The target is the bacterial large ribosomal subunit protein bL21.

Target sequence: MFAVIKTGGKQYSVAAEDTITVMSLAGEPGDKITFEDVLMLVGDNDTKFGAPFVSGASVTGEIVAHSRGPKVIAFKKRRRQNSKRKRGHRQDLTTVKITGLNAG

Starting nanobody, numbered sequentially along its chain: QVQLVESGGGLVQAGGSLRLSCAASGFTDDGQLQAWFRRAPGKEREFVAAIRLLRGKTYYTDSVKGRFTISRDHAKNTVSLQMNSLRPEDTAVYYCARLKYSVVGLSESFYSYWGQGTRVTVSA

Backbone model:
């Protein structure tokens, strides 16, 4: 059984005991969370699709850690100028262990 | 600039009722969870109730179920907590808080925005 959840503007395919890294969430390691924005729930014999979310479905997880992602550089290069600009951006990330999938 | 402002606290006798309000301004996010927490003297802040701002689903701690009702007034951009059958144990400073993310988390560590609090005293 797996689910597709949406959080932080992104989608994640998850099963119980998976570890996923998502856009930053608040909370402390060990805190329990629930994702209620479930787009799809796939069982062995049935698939439930949301409109946009599967009613009553949820995915439970536990905060494992917070981290910073790789530096993402956006710049405009001009050869005749020594004016290259590096604008570093690191996305704050949260690692979550998936503890359960609930069909509702 | 985002802001949460609580009002409606005061002194009330046991068995009485009180309605708290939380006015929100400056927020642009949808799908957020807004909650009430409370801190009794000498205790840690604890979750009381929450509401999904767009979907309307509500959550309550067990000790207030059936006595407290959280609701939202879209026209006034306010979230209210109707507190009935008040007990001396409900004496606390009540805080309005808002969770930025599209998850349900009941620990105070999830909430990024807080009001200053409003005092509720329930006399025996």
């Amino acid at each position: 059984m797996f689910a597709v959840i949406k959080t932080g503007g992104k989608q994640y395919s998850v099963a119980a005991e998976d570890t996923i890294t998502v856009m930053s969430l608040a909370g402390e390691p060990g805190d329990k969370i629930t994702f209620e924005d479930v787009l799809m729930l796939v069982g062995d014999n049935d698939t439930k699709f949301g409109a946009p979310f599967v009613s009553g479905a949820s995915v439970t997880g536990e905060i494992v850690a917070h981290s910073r992602g790789p530096k993402v550089i956006a710049f405009k290069k001009r050869r005749r100028q020594n004016s290259k600009r590096k604008r570093g951006h690191r996305q704050d990330l949260t690692t979550v262990k998936i503890t359960g999938l609930n069909a509702g | 600039q985002v802001q949460l402002v609580e009002s409606g606290g005061g002194l009330v006798q046991a068995g009485g009722s009180l309605r708290l309000s939380c006015a929100a301004s400056g927020f642009t996010d949808d799908g957020q969870l807004q909650a009430w927490f409370r801190r009794a003297p000498g205790k840690e802040r604890e979750f009381v109730a929450a509401i999904r701002l767009l979907r309307g689903k509500t959550y309550y701690t067990d000790s207030v179920k059936g006595r407290f009702t959280i609701s939202r007034d879209h026209a006034k951009n306010t979230v209210s907590l109707q507190m009935n059958s008040l007990r001396p144990e409900d004496t606390a400073v009540y805080y309005c808080a808002r969770l930025k993310y599209s998850v349900v988390g009941l620990s105070e560590s999830f909430y990024s925005y807080w009001g200053q609090g409003t005092r509720v005293t329930v006399s025996a």

Every structure here, and every gain, loss or tie, is computed rather than measured.

## Trial 1

Should the binder take on K57R, Y59T and F110Y? No, binding is predicted to weaken. The first two edits lie in its CDR2 loop and the third in CDR3. Neither this variant nor the starting design docks convincingly, so contacts cannot explain the difference.

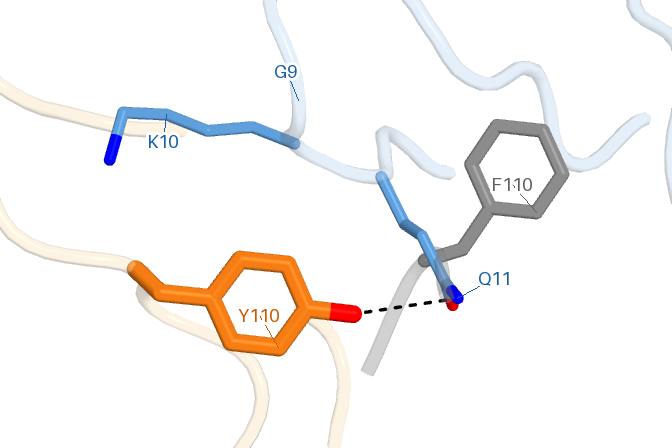
F110Y near target Gly9, Lys10 and Gln11, with the old binder laid onto the new pose (old side chain gray, new orange, target residues blue). Only one of the repeated predictions is pictured each time, with dashes for its possible hydrogen bonds; some don't hold up in repeat predictions, and the text doesn't count them.

## Trial 2

Is S102D anything to worry about? No, it is expected to enhance binding, and it is carried forward. The binder now adopts a definite pose, with Asp102 in CDR3 resting against target Thr7 and hydrogen-bonding to it and to the target's Gly8 backbone. These bonds probably outweigh repulsion from the target's nearby Asp37.

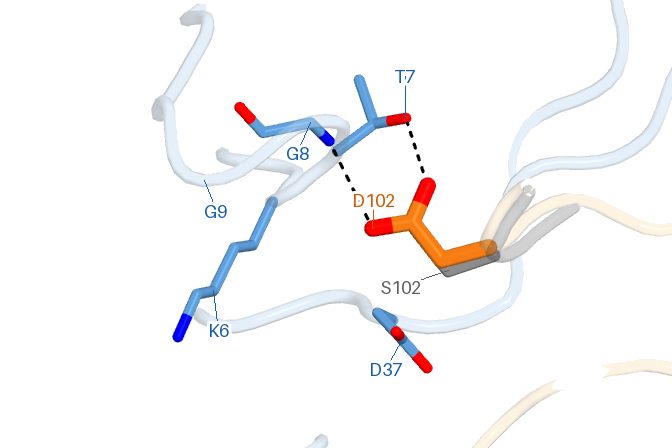
S102D beside target Thr7, Gly8 and Asp37.

## Trial 3

Do R52L, D102N and F110Y damage the interface? Yes, predicted binding suffers. The pose becomes uncertain. Leucine cannot replace the salt bridges from the binder's Arg52 in CDR2 to target Glu36 and Asp37, asparagine removes the charge facing target Thr7, and tyrosine adds a hydroxyl where the binder's Phe110 lay against a patch including target Ala26, Ile33 and Ile63. Any of these could contribute.

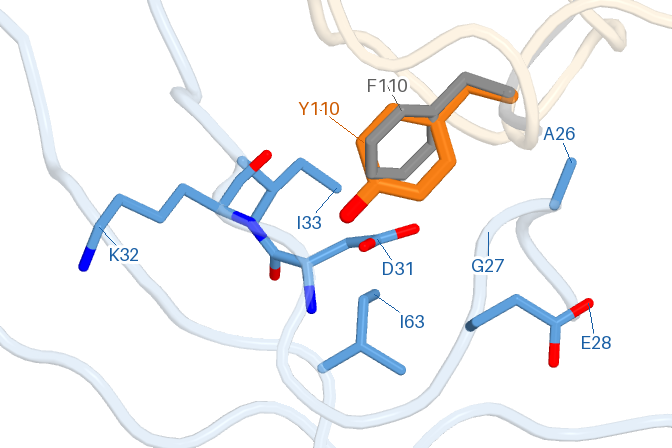
F110Y laid onto the earlier pose, near target Ala26, Ile33 and Ile63.

## Trial 4

Would the S109K variant bind better or worse than the best design so far? Worse, by prediction. The binder's Ser109 in CDR3 hydrogen-bonds to target Asp31 and pairs backbones with target Gly27. With lysine, no reliable pose emerges; despite its complementary charge, it may be too long for this close approach.

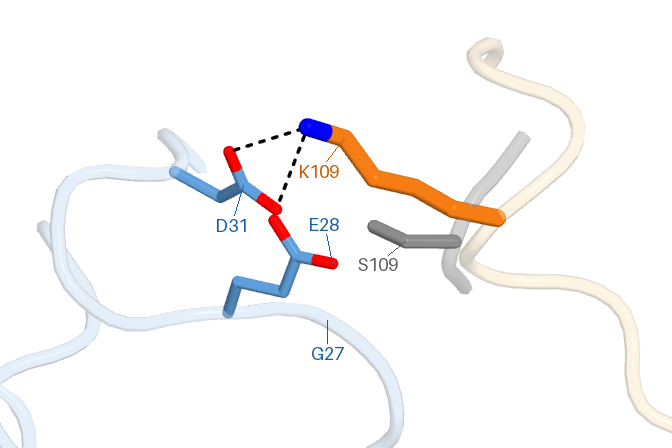
S109K near target Gly27, Glu28 and Asp31.

## Trial 5

Weaker or stronger: the binder with K57R, Y59R and Y101F? Neither; predicted binding is about the same, and the edits are left behind. Binder Arg57 retains a salt bridge to target Glu36, and Arg59 turns a hydrogen bond to that residue into another salt bridge. In CDR3, Phe101 covers target Ser24, Leu25 and Ala26 as tyrosine did, suggesting that the hydroxyl is dispensable.

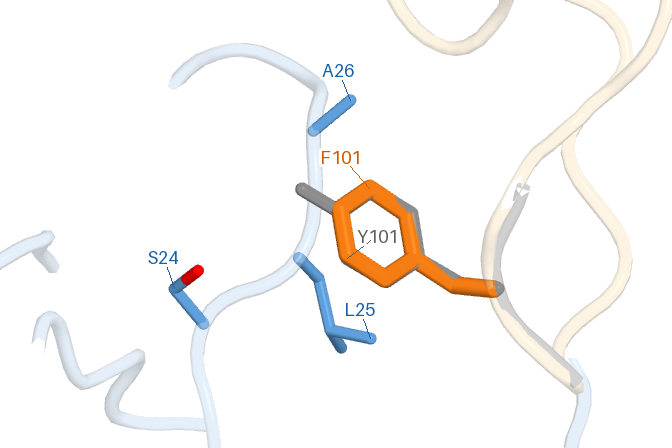
Y101F beside target Ser24, Leu25 and Ala26.

## Trial 6

Should L106Y and S112A go into the design? Yes, they bring a large predicted gain, and both are kept. In CDR3, Leu106 had no lasting contact, whereas Tyr106 lies against target Lys32 and Ile33 and hydrogen-bonds to target Thr34. A broad ring with a polar tip seems well suited to this strand. Binder position 112 makes no persistent contact before or after.

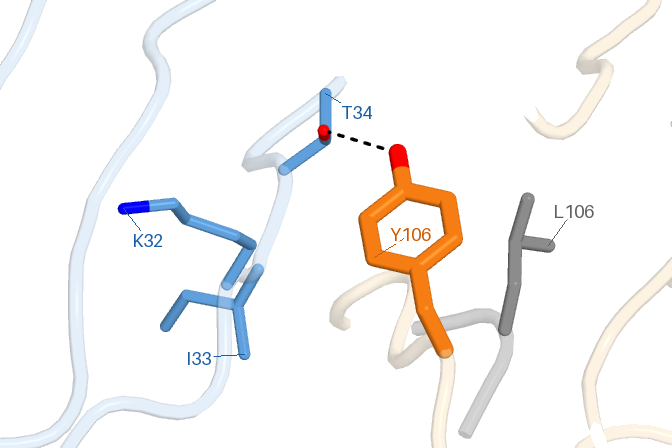
L106Y beside target Lys32, Ile33 and Thr34.

## Trial 7

Should I be concerned about V103L? Yes, binding is predicted to worsen sharply. The binder's Val103 in CDR3 nestles against target Leu25 and Phe35, and with leucine the docking becomes unreliable. Both side chains are hydrophobic, so size or branching is the likely problem.

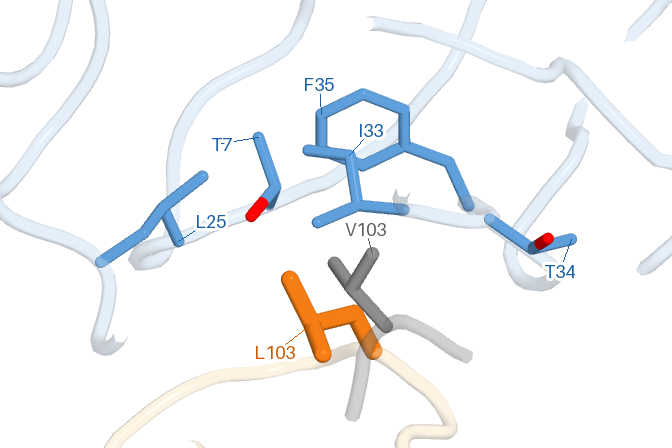
V103L near target Leu25, Ile33 and Phe35.

## Trial 8

Can you tell me whether V104H harms the interface? It does, with a large predicted loss. Val104 in CDR3 forms a backbone-to-backbone hydrogen bond with target Thr34 and touches target Glu36; the histidine variant has no clear placement. Valine favors an extended backbone, which may help it pair with the target strand.

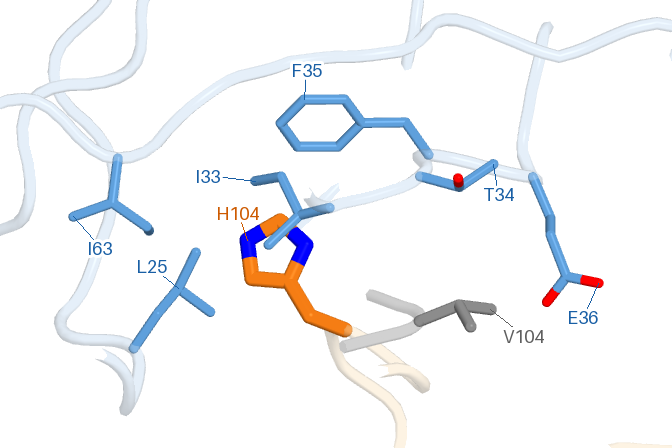
V104H laid onto the earlier pose, near target Thr34, Phe35 and Glu36.

## Trial 9

Would the variant with Y101L, V103Y and S109Y bind the target more or less tightly than the best design so far? Far less tightly, as modelled. Before the edits, these CDR3 positions meet the target's Leu25 and Ala26, its Leu25 and Phe35, and its Gly27 backbone, respectively. The variant finds no convincing pose. Crowding at binder position 103 would fit the V103L result, though the blame may be shared.

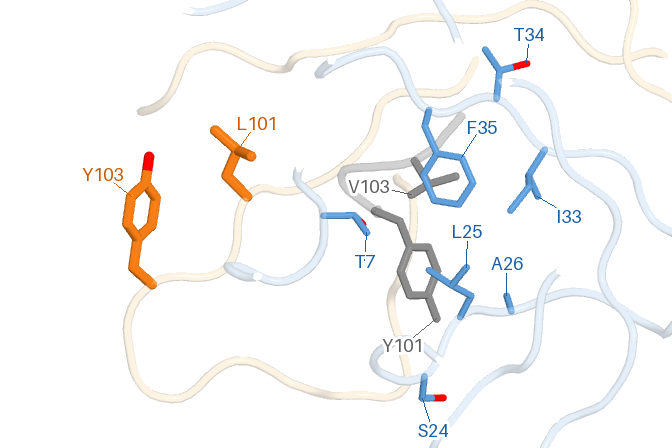
V103Y and Y101L laid onto the earlier pose, near target Leu25, Ala26 and Phe35.

## Trial 10

Is the binder weaker or stronger with V103F and F110V? Much weaker, by prediction. The first edit enlarges the side chain facing target Leu25 and Phe35, while the second shrinks the one covering target Ala26, Gly27 and Ile33. The pose is no longer dependable, perhaps because one site is overfilled and the other underfilled.

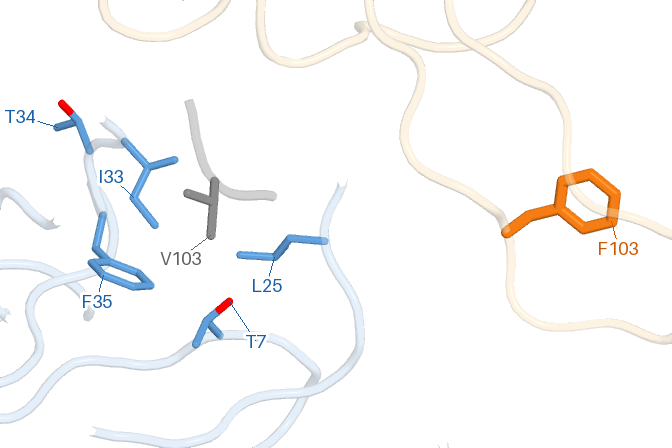
V103F laid onto the earlier pose, near target Leu25 and Phe35.

## Trial 11

Are Y101H and Y106M worth adopting? No, computed binding falls steeply. The binder's His101 still rests on target Leu25 and Ala26 and even adds a hydrogen bond to the latter's backbone. Its Met106, however, gives up tyrosine's hold on target Lys32, Ile33 and Thr34, making that edit the likelier cause.

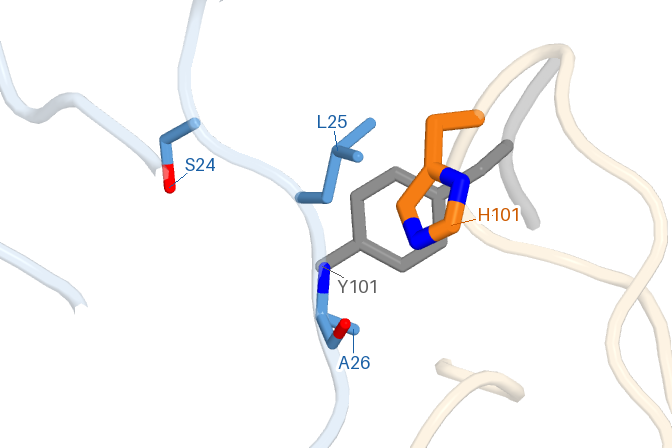
Y101H beside target Ser24, Leu25 and Ala26.

## Trial 12

Need I worry about Y106L? Yes, binding is expected to be far worse. Leucine only grazes target Lys32 and loses the contact with target Ile33 and the hydrogen bond to target Thr34. Because the binder keeps Ala112, this reversal points to Tyr106 as the source of the gain in trial 6.

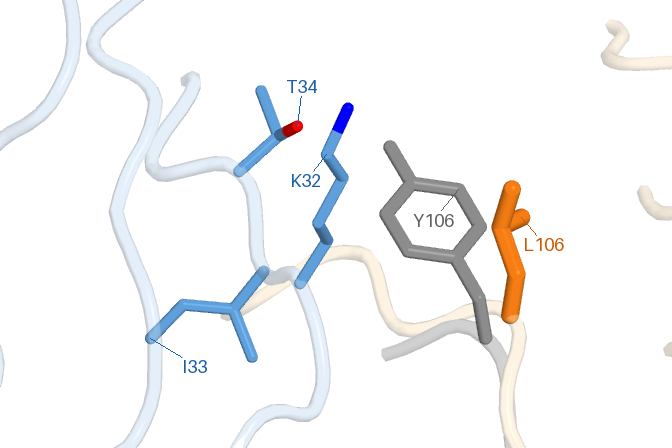
Y106L beside target Lys32, Ile33 and Thr34.

## Trial 13

Would L54G, K57R and Y101S damage the interface? No, predicted binding improves, and all three are carried forward. In CDR2, Lys57 only brushed the target, whereas Arg57 leans on target Gly56 and hydrogen-bonds to the backbone of target Gly56 and Ala57. Arginine's multiple donors plausibly suit this loop.

Binder position 54 has no stable contact either way, and Ser101 gives up the packing against target Leu25 and Ala26. Elsewhere, binder Arg55 gains contact with target Phe53, and binder Ser107 with target Asp31. No single edit can be credited.

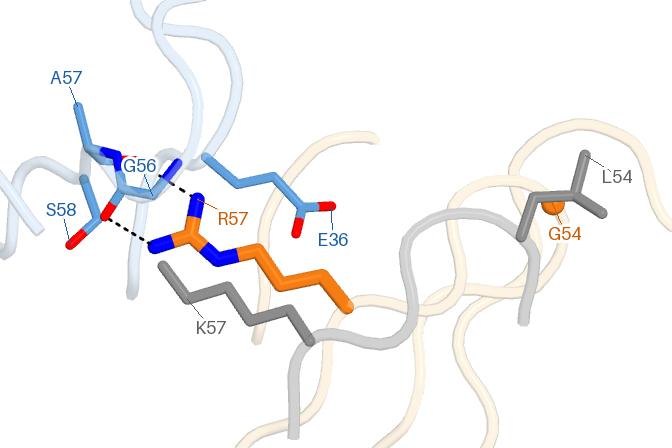
K57R and L54G with target Glu36, Gly56, Ala57 and Ser58.

## Trial 14

Would the Y106S variant fare better or worse than the best design so far? Its predicted binding is far worse. Serine loses tyrosine's contacts with target Lys32, Ile33 and Thr34, and the binder shifts position. A hydroxyl alone seems insufficient without the ring's reach and surface.

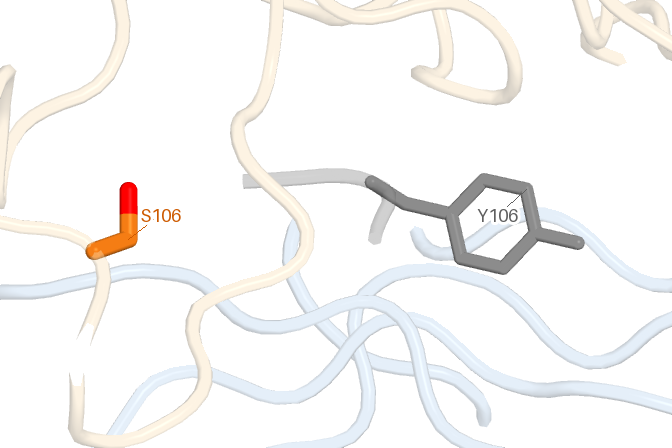
Y106S, with the old binder laid onto the new pose and no target residue near enough to draw.

## Trial 15

Weaker or stronger: the design with V104N and F110L? Much weaker, as computed. Binder Asn104 preserves the backbone bond to target Thr34, while Leu110 meets target Asp31 and Ile33 instead of Ala26. In CDR2, Arg52 loses its salt bridge to target Glu36, and Arg57 leaves target Gly56 to form one instead. This rearrangement may be costly, but the contacts do not clearly explain so large a drop.

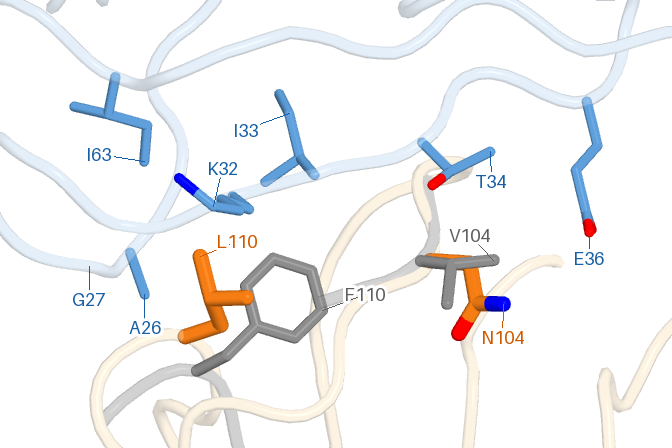
F110L and V104N near target Ala26, Ile33, Thr34 and Glu36.

## Trial 16

Should R55G and F110L join the design? No, they are predicted to undermine binding severely. The variant has no trustworthy pose. Glycine removes the CDR2 side chain that formed salt bridges with target Glu36 and Asp37 and lay against target Phe53, while leucine replaces the ring on target Ala26. Either loss could matter.

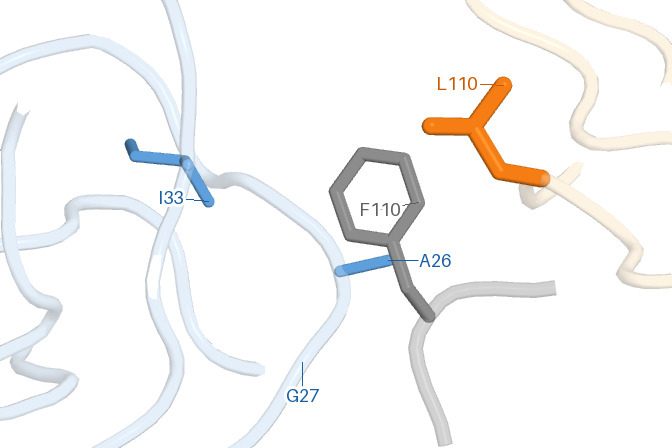
F110L laid onto the earlier pose, near target Ala26, Gly27 and Ile33.

## What the target wants

The best design overall comes from trial 13. It carries L54G, K57R, Y101S, S102D, L106Y and S112A, has a confidently modelled interface, and is predicted to bind far better than the start.

Final sequence: QVQLVESGGGLVQAGGSLRLSCAASGFTDDGQLQAWFRRAPGKEREFVAAIRLGRGRTYYTDSVKGRFTISRDHAKNTVSLQMNSLRPEDTAVYYCARLKSDVVGYSESFYAYWGQGTRVTVSA

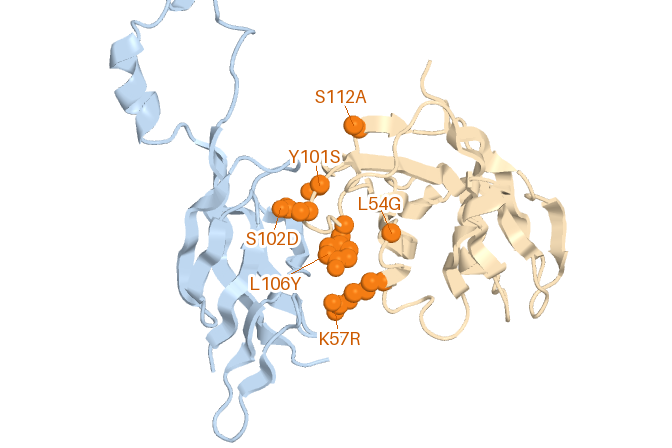
The whole final complex, with the target pale blue, the binder pale orange and side chains that differ from the start as orange spheres.

The predictions favor a CDR3 fitted closely to the target strand from Lys32 to Phe35. Single edits give the clearest support for aspartate at binder position 102, bonding to target Thr7 and Gly8; compact valine at 103, against target Leu25 and Phe35; valine at 104, pairing backbones with target Thr34; and tyrosine at 106, spanning target Lys32 to Thr34. The binder's small, polar Ser107 and Ser109 add hydrogen bonds to target Asp31.

In CDR2, the favored design offers positive charges and hydrogen-bond donors, though the evidence comes from combined edits. Binder Arg52, Arg55 and Tyr59 engage the target's acidic Glu36–Asp37 patch, and binder Arg57 reaches the target backbone at Gly56 and Ala57. Adding further charge at binder position 59 shows no evident benefit.

The predictions disfavor larger side chains at binder positions 103 and 109, histidine at 104, and leucine or serine at 106. The binder's Phe110 is prudent to keep, since every variant replacing it fares worse, although none changes it alone. Its position 101, by contrast, can do without an aromatic ring.